Q: How does a helical binder grip a surface where charged side chains lie among methionines and exposed backbone? The target is a bacterial L-rhamnose 1-epimerase, and the binder is an 84-residue minibinder.

Target: MERFAWKATVKEGKLEEYKYRHANIWPEMKQVLKEAGISNYTIWNVGNELFGYFECEKGVAYAEKYQAESPVVDKWNEYMKDVMVMEMDPKTGAQPKMQQVFFLP

Starting binder: NAKRKARRRLRELRRLLKRVGKDAKDDEEFHEALRIFKNAVIYFSSIADDPKVLKIIEAAYKNVKRRLMKLKKKMKKKKGKKNQ

Predicted starting complex, target first:
């Protein structure tokens, strides 16, 4: 069981829309997350800052591959682009890698 | 101009991903490169006019291109071994 965390920003004035879309998450998107081995998925906010966490029973590499190959995930990301922006590292052009600094089973 | 250049960089990466992916789609490094590329596309699409867009996309371009060129060399070695 591996763990993953991510960070993003909700666009100004779009937090309620962000919440609405997740409350009405597509059944096919839920199925993709299940098949990717993702569970215990939570998303938190403080202001416009978003923090996501999930667990990967098949490992993070598998979950990343499964999602990267999914046309459903592509459609979801296109759908979400007007309410959120990914956190991007200007040195690498990639999302910052969040590191686990504590774990208590 | 800046946005047009960023779009060109993403088109170049898409073509390189297609070529390298023919031999490398099961390699973990290919999936990392693909993920970085897809996230850059989403970022580009979610930002209207932001002067940081070109900087972020140029960084992603260099990052992904470097990974794919390394992977392309790795796949040439594998093909050479099999043909011997």
């Amino acid at each position: 069981m591996e763990r993953f965390a991510w960070k993003a920003t909700v666009k100004e004035g779009k937090l309620e829309e962000y919440k609405y879309r997740h409350a009405n998450i597509w059944p096919e998107m839920k199925q993709v997350l299940k098949e990717a081995g993702i569970s215990n998925y939570t998303i938190w906010n403080v202001g416009n800052e978003l923090f996501g966490y999930f667990e990967c029973e098949k490992g993070v590499a598998y979950a990343e591959k499964y999602q990267a190959e999914s046309p459903v995930v592509d459609k979801w990301n296109e759908y979400m682009k007007d309410v959120m922006v990914m956190e991007m590292d200007p040195k690498t052009g990639a999302q910052p890698k969040m590191q686990q600094v504590f774990f208590l089973p | 101009n800046a946005k047009r250049k960023a779009r060109r960089r993403l088109r170049e990466l898409r073509r390189l991903l297609k070529r390298v992916g023919k031999d490398a789609k099961d390699d973990e490094e290919f999936h990392e490169a693909l993920r970085i590329f897809k996230n850059a596309v989403i970022y580009f699409s979610s930002i209207a006019d932001d002067p940081k867009v070109l900087k972020i996309i140029e960084a992603a371009y260099k990052n992904v291109k470097r990974r794919l060129m390394k992977l392309k060399k790795k796949m040439k070695k594998k093909k050479g071994k099999k043909n011997q």

A: It has to cover the greasy patches without stranding polar groups. All structures and outcomes here are computed, with each mutation's effect inferred from a modelled interface rather than measured. Each variant is compared with the parent, the best design so far.

Q: Binder K38, in helix 2, forms a salt bridge with target D74 and a hydrogen bond to the backbone of A68. Is predicted binding up, down or flat after K38H?

A: Down. The model no longer places the binder reliably. Histidine, shorter and mostly uncharged, probably cannot serve both partners.

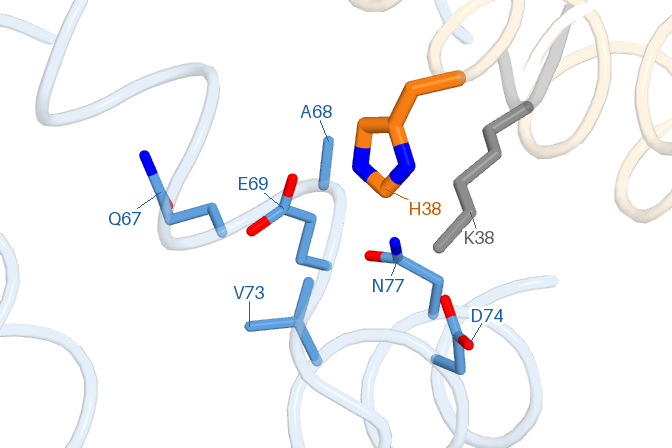
K38H near target A68 and D74, with the old side chain gray, the new one orange and target residues blue. The close-ups each come from a single predicted structure, whose polar contacts are dashed; some don't hold up in repeat predictions, and the text doesn't count them.

Q: Binder A60, in helix 3, rests against target G93. How does predicted binding shift, if at all, with A60V?

A: Sharply downward, with no dependable binding mode. The helix likely sits too close to this target loop to admit a branched side chain.

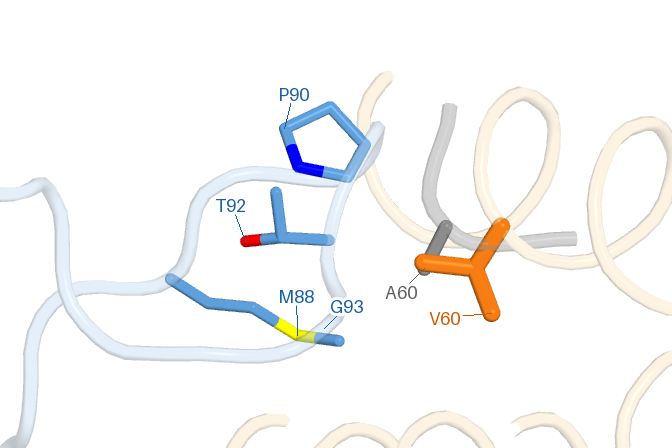
A60V beside target T92 and G93.

Q: Binder H31 touches target K65 and E69, while binder I56 touches M88 and P90. Is H31Q with I56N predicted to be beneficial, detrimental or neutral?

A: Strongly detrimental, and the docking becomes uncertain. Asparagine seems a poor partner for methionine and proline, but either mutation could be responsible.

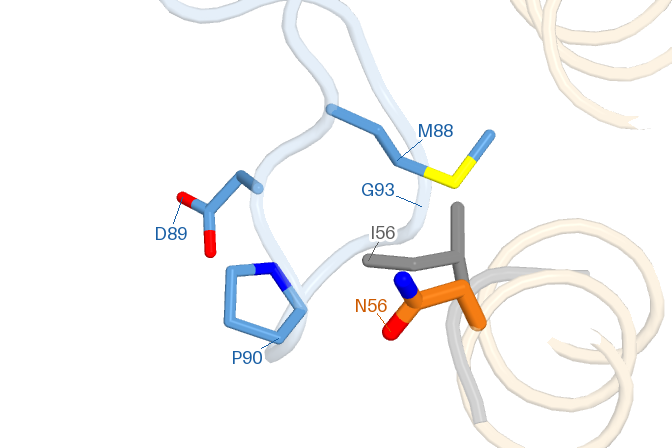
I56N near target M88 and P90.

Q: Binder A40, in helix 2, only grazes target M88. Is A40V expected to increase affinity?

A: No, a decrease is expected. Valine does meet M88, but binder S46 loses target K81, so the added bulk may nudge the helix out of place.

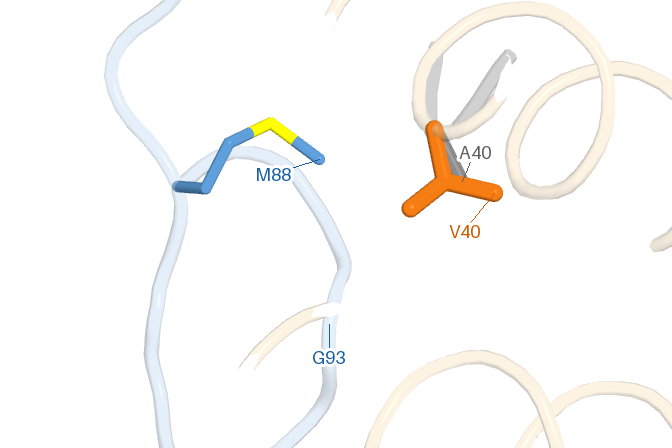
A40V near target M88 and G93.

Q: Binder K55, in helix 3, just brushes target P90. Does K55M hurt predicted binding?

A: No, it is essentially unchanged. Methionine settles against P90, apparently for little gain. The starting design remains the parent.

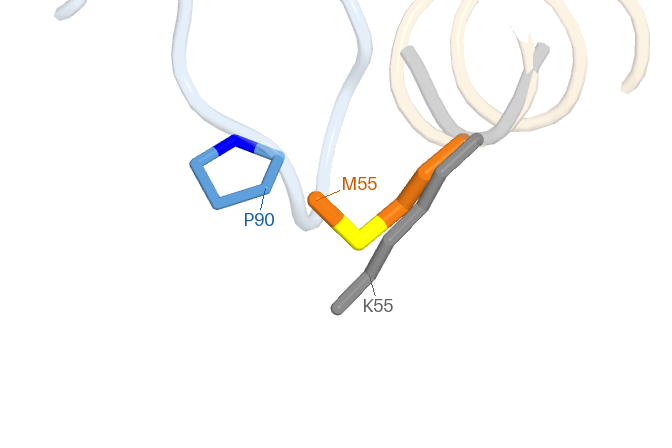
K55M beside target P90.

Q: Binder L34 lies against target A68, and binder I56 against M88 and P90. Up, down or flat for the prediction after L34R with I56M?

A: Far down, with no trustworthy placement. Arginine brings charge to a nonpolar contact and methionine reshapes another, and their effects cannot be separated.

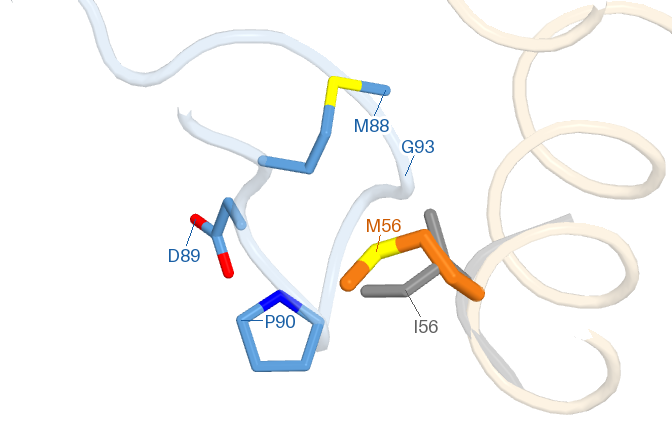
I56M near target M88 and P90.

Q: Binder I36, in helix 2, contacts target A94. Can you tell me how modelled binding shifts with I36F?

A: It hardly shifts, so the mutation is not kept. The ring still meets A94, and binder K55 gains P90. Binder E32 loses both a salt bridge to target K97 and an unfavorable approach to E64, changes that may cancel.

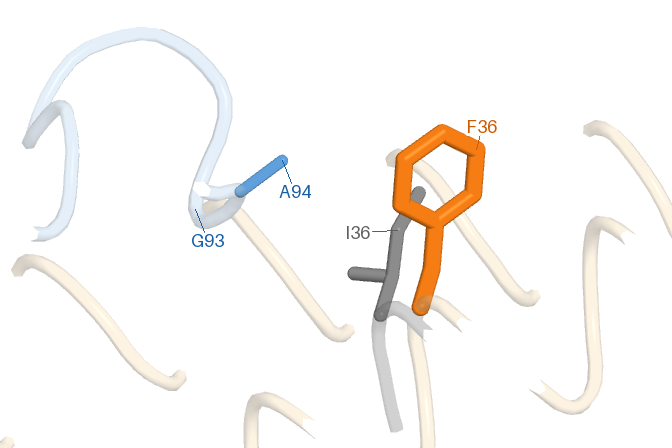
I36F beside target G93 and A94.

Q: Binder I42 sits against target N77 and M86, and binder N63 hydrogen-bonds to the backbone of T92. Which label fits the prediction for I42L with N63D?

A: Detrimental, and the binder's position is left in doubt. Aspartate cannot donate a hydrogen bond as asparagine can, which may matter, though leucine's different shape could too.

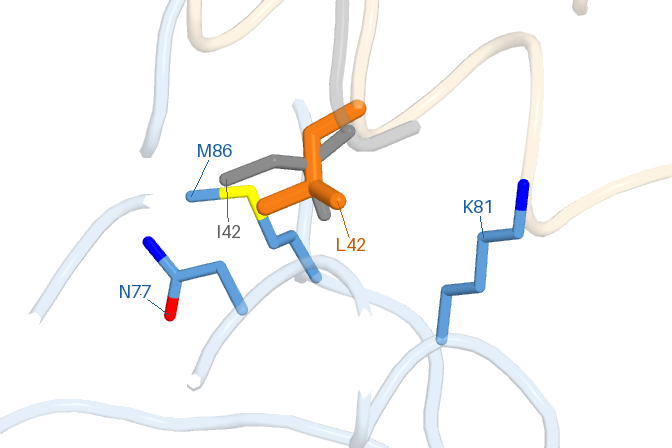
I42L among target N77, K81 and M86.

Q: Binder E28 scarcely reaches target A61. Binder R35 leans on and salt-bridges target E64, but lies near the like-charged K97. Is E28Y with R35F expected to raise affinity?

A: Yes, an increase is expected, and this becomes the parent. Y28 covers A61, and F35 lies across E64 and A68. Binder K55 gains P90, while binder E32 loses its bridge to K97. Aromatic cover of this target helix and relief of repulsion plausibly outweigh the lost salt bridges, but neither mutation can be credited alone.

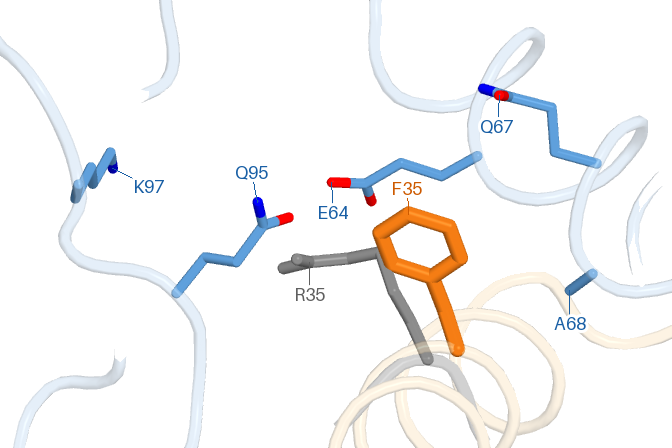
R35F near target E64, A68 and K97.

Q: In this parent, binder A60 still faces target G93. Does A60N hurt predicted binding?

A: Yes, badly, and no convincing complex emerges. Polar asparagine fares like nonpolar valine, which points to size as the problem.

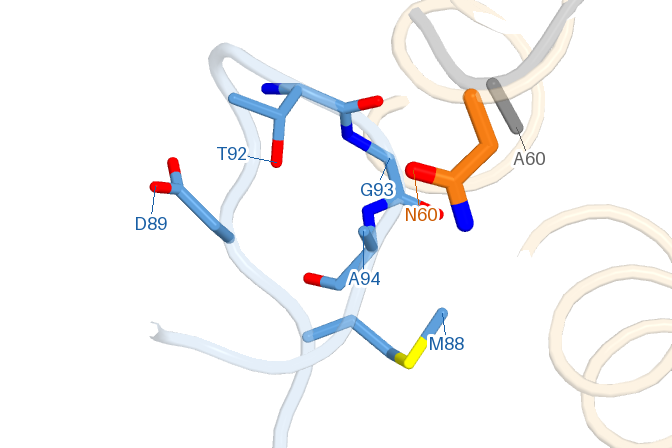
A60N near target T92 and G93, with the variant laid onto the earlier design's pose.

Q: Binder N63, in helix 3, hydrogen-bonds to the backbone of target T92. Is the prediction up, down or flat after N63S?

A: Down. Serine keeps that bond, and binder Y28 even gains target K65, so the contacts do not explain the decline.

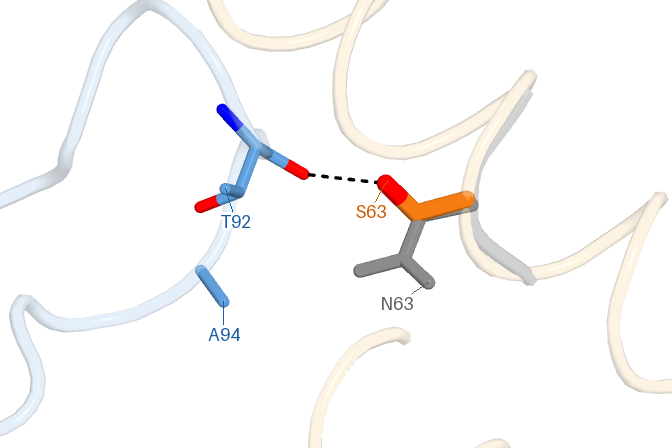
N63S near target T92 and A94.

Q: Binder I42, in helix 2, touches target N77 and M86. Which way, if any, does predicted binding move with I42D?

A: Steeply downward, without a credible docking. Burying a carboxylate against methionine probably costs too much in lost hydration.

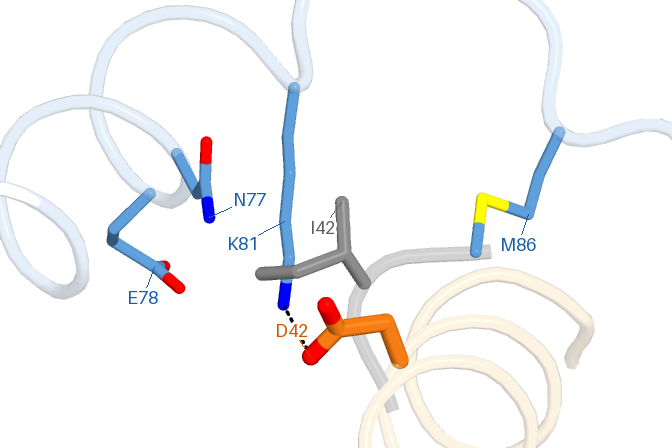
I42D among target N77, K81 and M86.

Q: With that same isoleucine against target N77 and M86, how would you label the prediction for I42F?

A: Beneficial, and it is carried forward. F42 keeps both partners and adds target M80, K81 and M84. The ring appears to fill a methionine-lined hollow that the smaller side chain leaves partly empty.

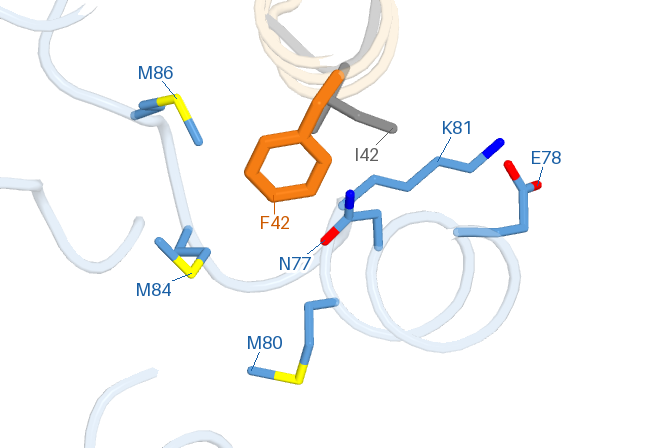
I42F among target N77, M80, K81, M84 and M86.

Q: Binder H31, in helix 2, touches target K65 and E69, and in this parent hydrogen-bonds to E69. Is H31A expected to increase affinity?

A: Yes, and it becomes the parent. Alanine keeps only K65, but binder Y28 gains target Y62 and binder S46 gains V85. Removing bulk may let the helix seat better, repaying the lost hydrogen bond.

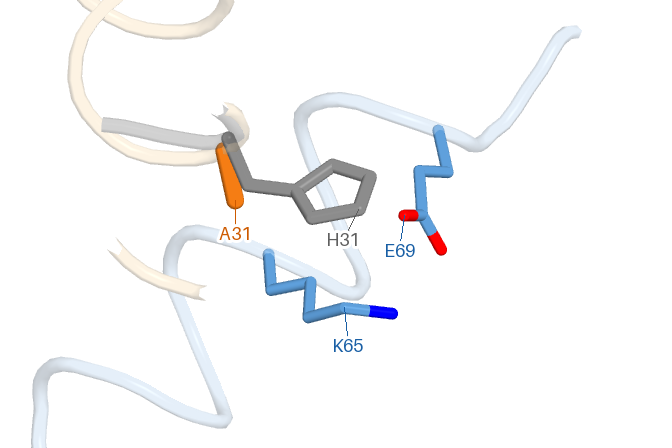
H31A beside target K65 and E69.

Q: Binder I47, in a loop, now has no consistent target contact. Does I47K hurt predicted binding?

A: No, it stays about level, and the parent stands. Lysine reaches target V85, but this position seems too peripheral to matter much.

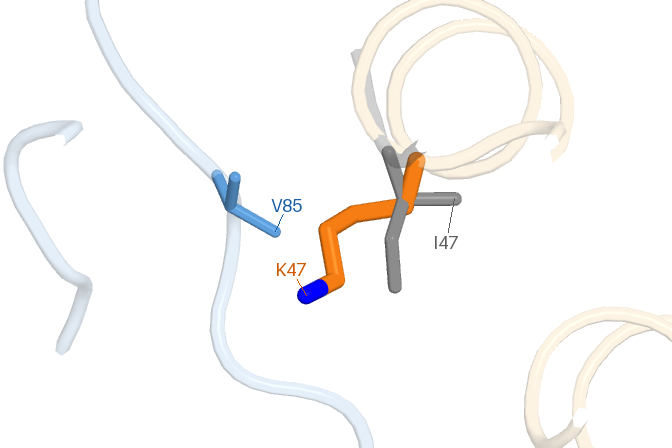
I47K near target V85.

Q: Binder A31 touches target K65, and binder K55 touches P90. Up, down or flat for modelled binding after A31Q with K55E?

A: Far down. Q31 meets K65 and E69, E55 keeps P90, and binder I47 gains V85. However, binder Y28 loses Y62, and binder D26 comes close to the like-charged E69. Renewed bulk at position 31 may unseat the helix, though the charge reversal could also contribute.

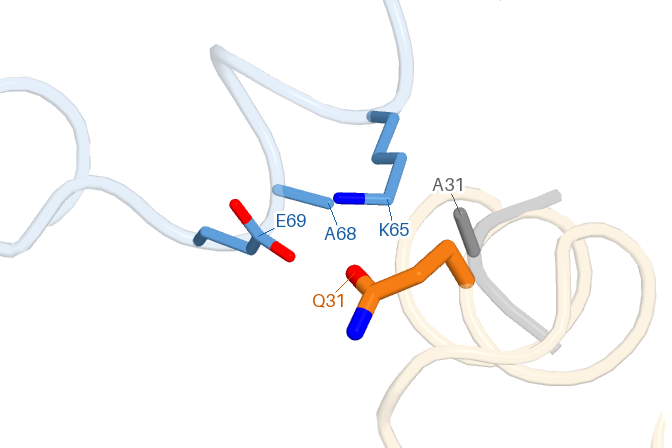
A31Q near target K65, A68 and E69.

Q: Which design comes out best overall?

A: The one carrying E28Y, H31A, R35F and I42F. It is predicted to bind far better than the start, with a confidently modelled interface.

Final binder: NAKRKARRRLRELRRLLKRVGKDAKDDYEFAEALFIFKNAVFYFSSIADDPKVLKIIEAAYKNVKRRLMKLKKKMKKKKGKKNQ

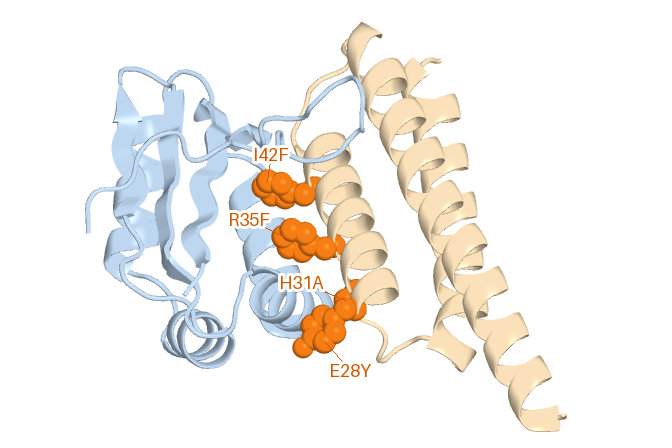
The final complex, with the target pale blue, the binder pale orange and side chains that differ from the start as orange spheres.

Q: What does this target want from a binder?

A: On binder helix 2, the predictions favor phenylalanine at 42 against target M80, M84 and M86. They also favor the aromatic pair Y28 and F35 along the target helix from A61 to A68, with a small alanine at 31 between them. Lysine suits 38, where it reaches target D74 and the A68 backbone.

On helix 3, they favor alanine at 60 against target G93 and asparagine at 63 beside T92. Binder L34 and I56 look worth keeping as nonpolar contacts, though neither is mutated alone. Positions 36, 47 and 55 tolerate the single mutations tried.

The predictions argue against extra bulk at 40 or 60 and a negative charge at 42. An added contact is not enough by itself, since the computed gains come where side chains seem to match the space available.